A nanobody against DNA polymerase III subunit chi

Our starting design is this nanobody: EVQLVESGGGLVQAGESLRLSCAASGSTFPIKIGGWYRQPPGKQREGVAAIFSDGSTKYAESVKGRFAISKANAKNTVYLQMNSLRPEDTAVYYCKVEIGKTNYWGQGTQVTVSS

Its target is DNA polymerase III subunit chi from Thiopseudomonas alkaliphila: MRVEFYVLPSQDNADRLRAACRLAVKAWRANWPTIIRCADEAEAETVNQLLWTFRSDCFIPHDLITENPQSPVLIASDHSLPNNQGLLISLHPTPYAEPNHFSRIIEIVNQAPNTLQQCRQNFVHYRKLQLNPQRVEL

Here is the predicted structure of the unmutated complex.
Amino acid sequence: MRVEFYVLPSQDNADRLRAACRLAVKAWRANWPTIIRCADEAEAETVNQLLWTFRSDCFIPHDLITENPQSPVLIASDHSLPNNQGLLISLHPTPYAEPNHFSRIIEIVNQAPNTLQQCRQNFVHYRKLQLNPQRVEL
Amino acid sequence: EVQLVESGGGLVQAGESLRLSCAASGSTFPIKIGGWYRQPPGKQREGVAAIFSDGSTKYAESVKGRFAISKANAKNTVYLQMNSLRPEDTAVYYCKVEIGKTNYWGQGTQVTVSS
């Protein structure tokens, strides 16, 4: 299992959402089951719409987890997530309770002070679980 | 409960046209986002066209200029006009619609384009 923190240079949350969508497209093209975990239902609705529109050249199949839990790209918030051994892309302020459901976890963070504080707490959490989290500056 | 009825598929020769329809029943709310995806033989399902509540549209590069998506809010129906069809357009075509906060998928309709 790999745990990575992708750190964006901006403080704009829209950049975090776009980065999650770009990563989901890459994962879908590689046939990785993918879940984007949002902070709440409002953010999940925003990501759902953004996946329709954010690229000019393609739009991938995607579903809210409550609508079609078998979809290759799922959007969730505080839901129980399936053990699919795929990619978890997290926009959520806290770690998912069962990180072993996934082969790879990517936390997307930026320079906003509150987000950086949550990142530090989540990094410590994964380290205590001996998952050896890594930071990736973008 | 919302049900989607897809129609308009079939077998045609290259260069011909087809019009797909996707009618939603069982809802008092209009379609907010309407879309068409396709799954070619042996390949992943891919996006073809989408129409949004503000009337704006989006197309896959491979179909731009040949396909046109539209919706009729009074009939709660999404259409895909497919012109200048090519053998590469052969696929099962699926509609996907967002009504309220929920997305729905159709069962698919086969389109086969012979040379």

Numbering runs sequentially along each chain, without an antibody scheme. All structures and binding effects here are inferred by computation, not observed.

The nanobody lays its loops and framework against target helices and an adjoining loop. Its Ile33, Tyr37, Ala50, Phe52 and Lys96 surround the target's Trp52. Its Lys58 reaches target backbone, while CDR3 meets the target's Glu45 and Glu67. We compare each mutant with the parent sequence, the best design so far.

We begin with alanine in place of Ile33 in CDR1 and tyrosine in place of Asn103 in CDR3. Against the parent sequence, this mutant is predicted to bind more weakly. The original residues touch the target's Trp52 and hydrogen-bond to its Glu67, respectively. The mutant has no reliable placement, and either swap could be responsible.

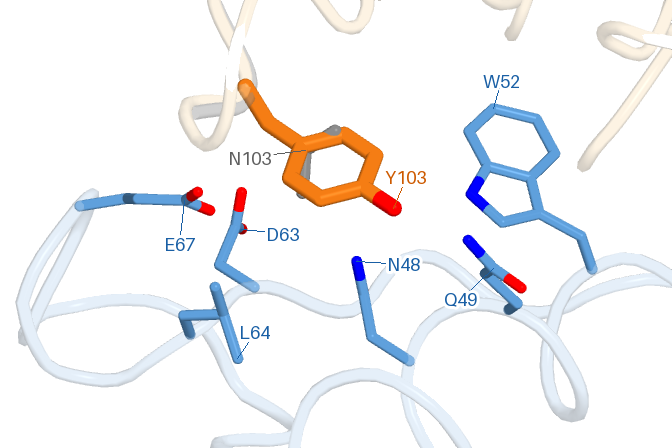
Tyrosine in place of Asn103, overlaid on the parent pose near target Trp52 and Glu67, with the old side chain gray, the new orange and target residues blue. Each close-up shows one of several predicted models, with close polar atoms joined by dashes; the text counts only contacts that most of the models share.

With leucine in place of Gly35 in CDR1 and valine in place of Thr102 in CDR3, predicted binding trails the parent's. Gly35 grazes the target's Trp52, and Thr102 rests against its Glu67. Leucine may crowd the tryptophan, though the mutant's pose is uncertain.

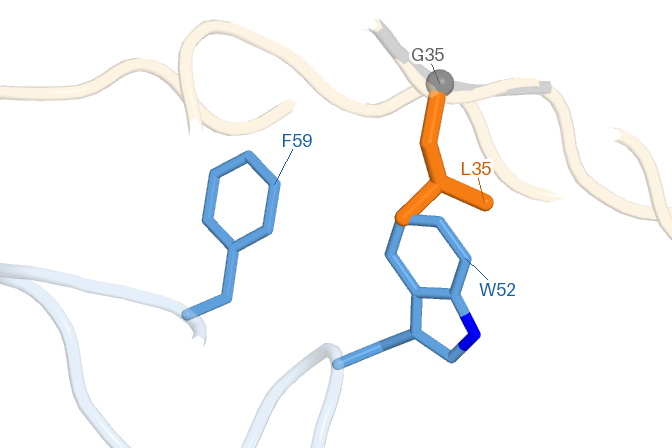
Leucine in place of Gly35, overlaid on the parent pose near target Trp52 and Phe59.

Were the binder to take lysine in place of Gly35 and glycine in place of CDR2's Ala50, we would expect a large loss of binding. Both positions face the target's Trp52. No dependable pose emerges, but adding a bulky charge and removing a nonpolar contact could each hurt.

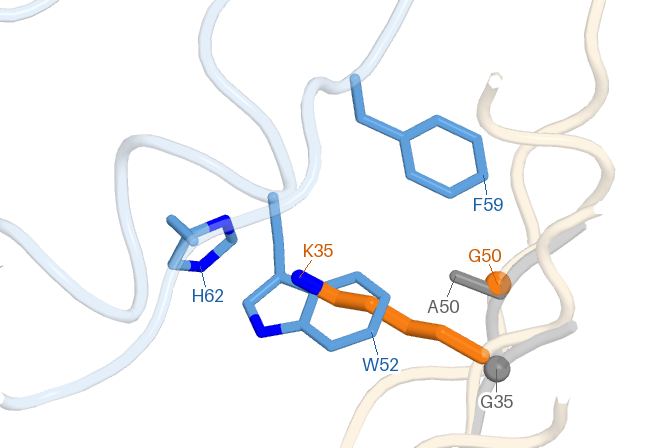
Lysine at 35 and glycine at 50, overlaid on the parent pose near target Trp52 and Phe59.

Valine in place of Lys96, in CDR3, appears detrimental to predicted binding. Lysine lies along the target's Trp52 and hydrogen-bonds to its His62 backbone. Short, nonpolar valine cannot supply that bond, a plausible explanation, although its own contacts are unresolved.

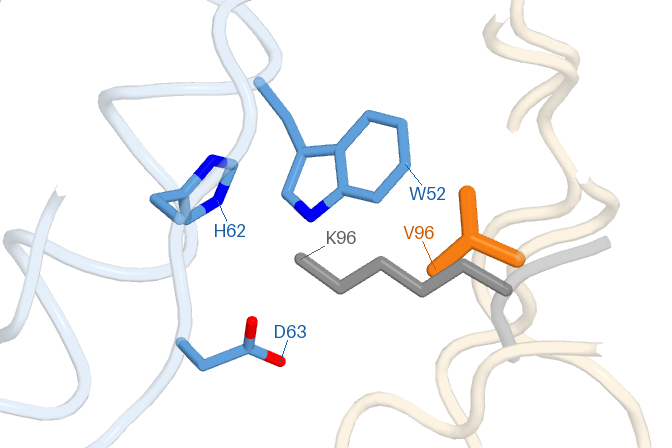
Valine in place of Lys96, near target Trp52, His62 and Asp63.

With histidine in place of Lys101 and serine in place of Asn103, both in CDR3, the modelled interface becomes much stronger. Surprisingly, position 101 loses its salt bridge to the target's Glu45. Position 103 keeps only its backbone bond to the target's Glu67, and Thr102 loses contact there. However, the binder's Lys96 gains a salt bridge to the target's Asp63, perhaps because the loop settles differently. We carry both swaps forward, unable to divide the credit.

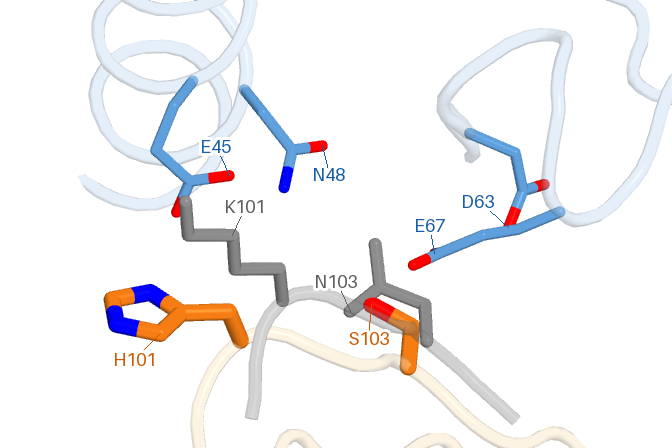
Histidine at 101 and serine at 103, near target Glu45, Asp63 and Glu67.

Now take proline in place of Lys32 in CDR1, with leucine in place of Phe52 and serine in place of Lys58 in CDR2. This mutant is predicted to bind far more weakly, and cannot be placed reliably. Lys32 has no lasting contact, but Phe52 covers the target's Trp52 and Thr53. Lys58 hydrogen-bonds to the backbone of target Trp52, Arg55 and Cys58, a span serine probably cannot bridge.

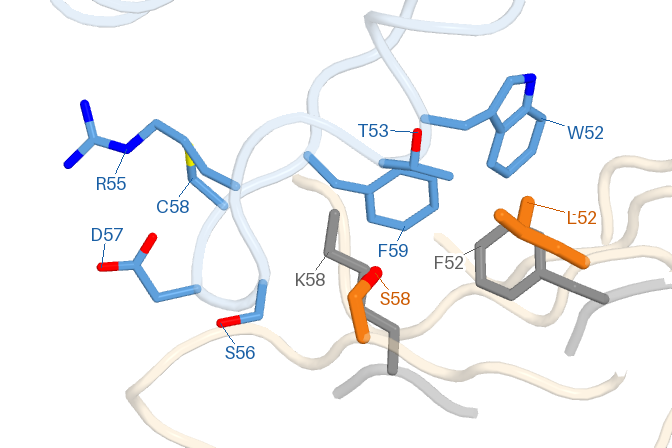
Leucine at 52 and serine at 58, near target Trp52, Thr53, Arg55 and Cys58.

With serine in place of Glu98 and alanine in place of Ser103, both in CDR3, computed binding falls far behind the parent's. Glu98 hydrogen-bonds to the target's Asn48, Gln49 and Trp52, despite sitting near its like-charged Glu45. Serine may be too short to reach them. Alanine could in principle keep the backbone bond at 103, but the pose is unresolved.

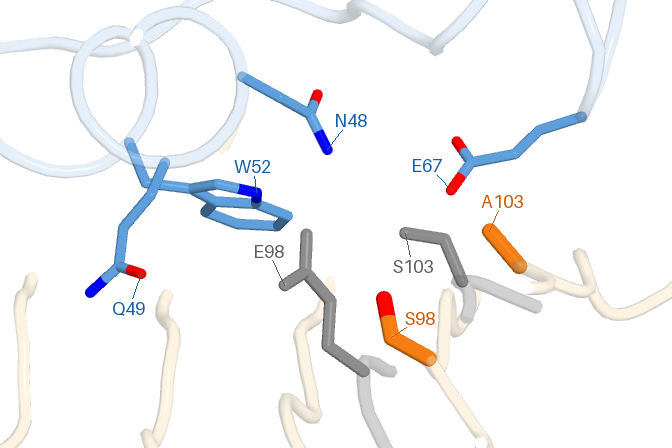
Serine at 98 and alanine at 103, near target Asn48, Gln49, Trp52 and Glu67.

Were we to put isoleucine in place of Gly35, serine in place of Glu98 and tyrosine in place of His101, predicted binding would drop sharply. His101 only brushes the target's Glu45 and Glu67. Crowding at 35 and shortening at 98 are again suspects, with no trustworthy structure to decide.

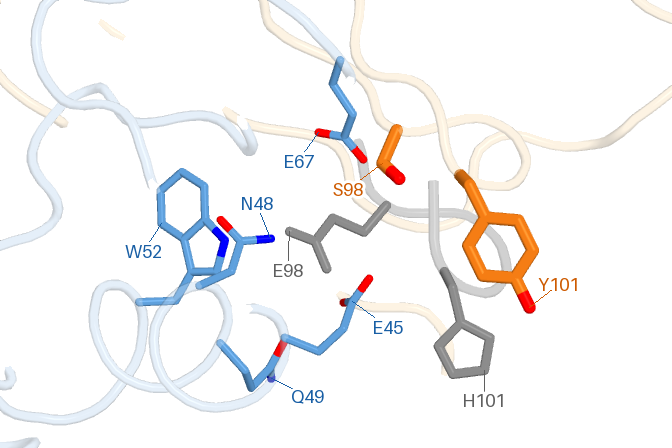
Serine at 98 and tyrosine at 101, near target Glu45, Gln49 and Glu67.

Combining tyrosine in place of Phe52, serine in place of Lys58 and alanine in place of Ser103 appears highly detrimental to predicted binding. Tyrosine preserves the ring that meets the target's Trp52, so suspicion falls more on losing lysine's bonds to target backbone. The placement is too uncertain to confirm this.

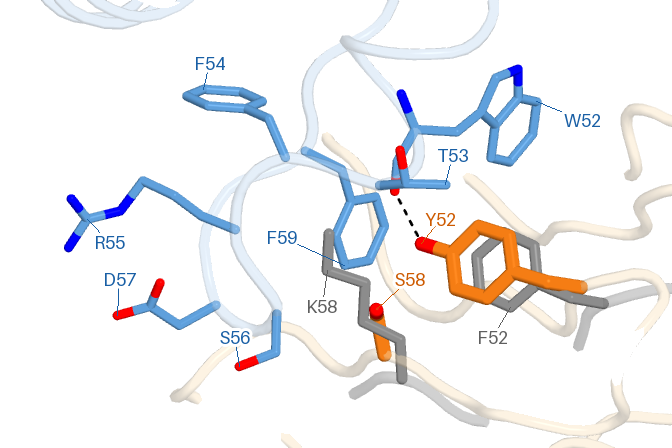
Tyrosine at 52 and serine at 58, near target Trp52, Arg55 and Ser56.

With glutamine in place of Glu98, the modelled interface becomes stronger. Glutamine retains only the bond to the target's Gln49, and the binder's Gln44 stops packing against target Asn31. The likely gain is relief from repulsion by the target's Glu45. Serine also removes that charge, but lacks the reach and came with other swaps. Gln98 joins the parent sequence.

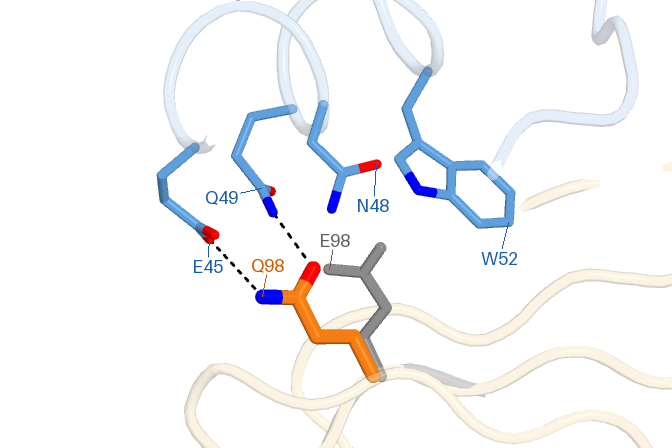
Glutamine in place of Glu98, near target Glu45 and Gln49.

Put tryptophan in place of Lys58, and the mutant is predicted to bind far more weakly. In this parent, lysine bonds to the backbone of target Arg55 and lies against its Ser56 and Phe59. The mutant finds no convincing pose, suggesting that a rigid ring poorly replaces a flexible, charged hydrogen-bond donor.

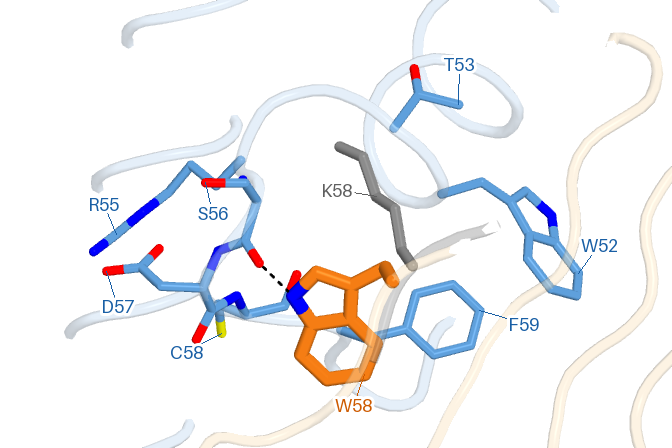
Tryptophan in place of Lys58, near target Arg55, Ser56 and Phe59.

With aspartate in place of Thr28, serine in place of Phe29 and glutamine in place of Ser103, predicted binding surpasses the parent's. Neither CDR1 position, 28 or 29, holds a steady target contact before or after. Gln103 keeps the backbone bond to the target's Glu67 and adds a hydrogen bond to its Trp52, making it the likeliest contributor. All three swaps stay.

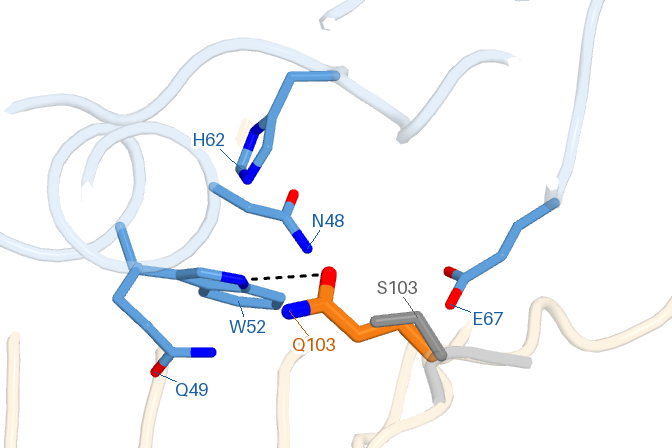
Glutamine in place of Ser103, near target Trp52 and Glu67.

Were the binder to take aspartate in place of Gly35 and glycine in place of Lys58, we would expect much weaker binding. This would put a charge beside the target's Trp52 and remove the side chain that bonds to its backbone. Either could explain the loss, and the pose is doubtful.

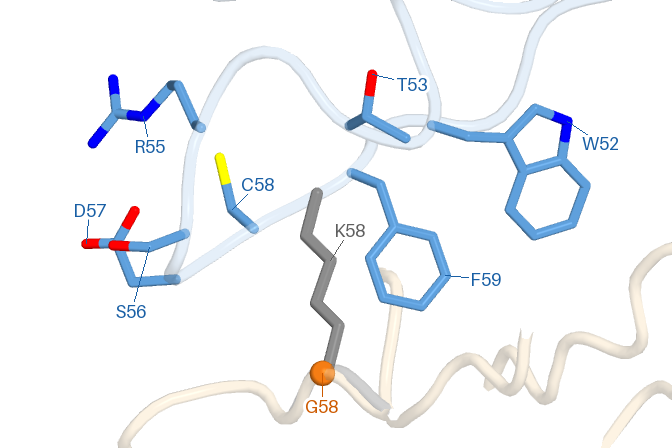
Glycine in place of Lys58, overlaid on the parent pose near target Trp52, Arg55 and Cys58.

Valine in place of Thr102, now alone, appears inconsequential for predicted binding. Both similarly shaped residues rest against the target's Glu67, so the hydroxyl seems dispensable. This points toward Leu35 as the problem in the earlier pair, though the parent has since changed. We keep threonine.

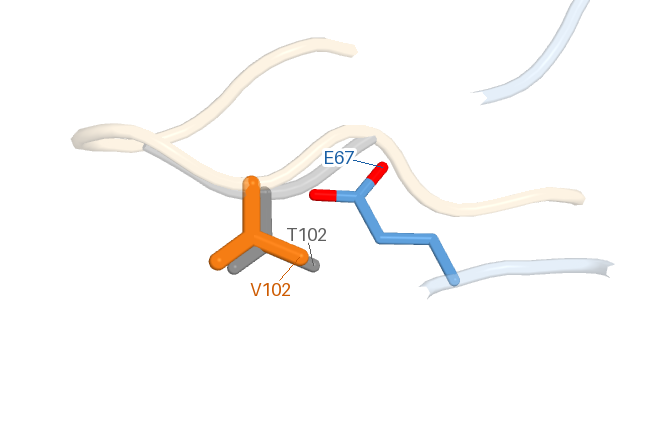
Valine in place of Thr102, beside target Glu67.

With tyrosine in place of Ala50 and glycine in place of Lys58, the modelled interface becomes weaker. Tyrosine extends alanine's contacts with target Trp52 and Phe59 to Thr53 and Ser56, and the binder's Tyr59 gains a backbone bond to that serine. But lysine's bonds vanish, as does the bond from Gln98 to target Gln49. The added packing may compensate only partly.

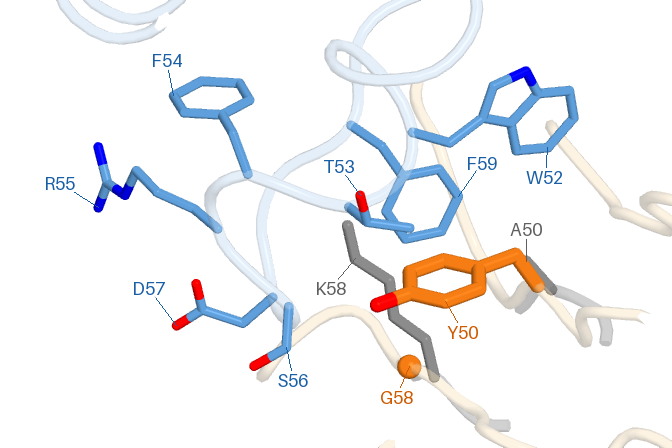
Tyrosine at 50 and glycine at 58, near target Trp52, Ser56 and Phe59.

With glutamine in place of Lys58, the mutant is predicted to bind far more weakly than the parent. Glutamine can donate hydrogen bonds, but is shorter and neutral. Although its pose is uncertain, the result suggests that the target's backbone carbonyls favor lysine's reach and positive charge.

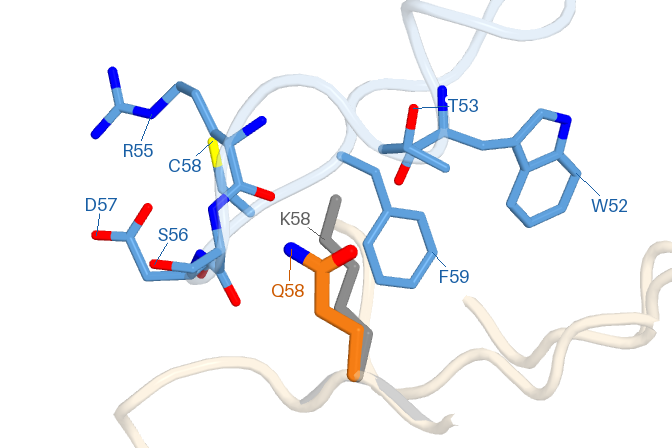
Glutamine in place of Lys58, overlaid on the parent pose near target Trp52, Arg55 and Cys58.

With serine back in place of Gln103, computed binding trails the parent's by a wide margin. The backbone bond to the target's Glu67 survives, but the bond to its Trp52 disappears, and the binder's Tyr37 stops packing against target Ile60. Serine belonged to an earlier improvement, yet this isolated reversal supports glutamine as the better fit here.

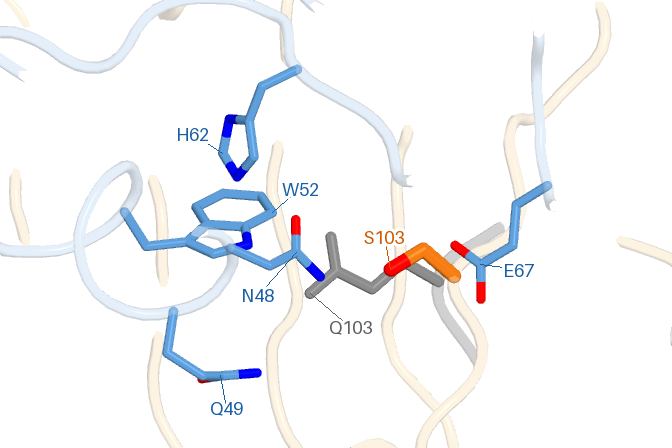
Serine in place of Gln103, near target Trp52 and Glu67.

Our best design therefore carries Asp28, Ser29, Gln98, His101 and Gln103. It has a confidently modelled interface and is predicted to bind far better than the start: EVQLVESGGGLVQAGESLRLSCAASGSDSPIKIGGWYRQPPGKQREGVAAIFSDGSTKYAESVKGRFAISKANAKNTVYLQMNSLRPEDTAVYYCKVQIGHTQYWGQGTQVTVSS

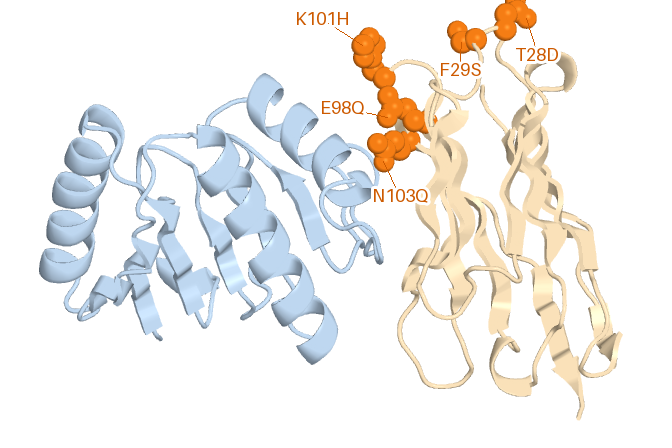
The final complex, with the target pale blue, the binder pale orange and side chains differing from the start as orange spheres.

So what does this target want? The predictions favor enclosing its Trp52 with the binder's Ile33, Tyr37, Ala50 and Phe52, with Gln44 and Trp105 bonding farther out, though none of these was varied alone. The clearest preferences are for long binder side chains that donate hydrogen bonds: Lys58 to the target's backbone, Lys96 to its His62 backbone and Asp63, Gln98 to its Gln49, and Gln103 to its Trp52. Binder position 102 accepts threonine or valine. The predictions argue against replacing either lysine, shortening 103 or placing a negative charge at 98 and, more tentatively, against any side chain larger than glycine's at 35.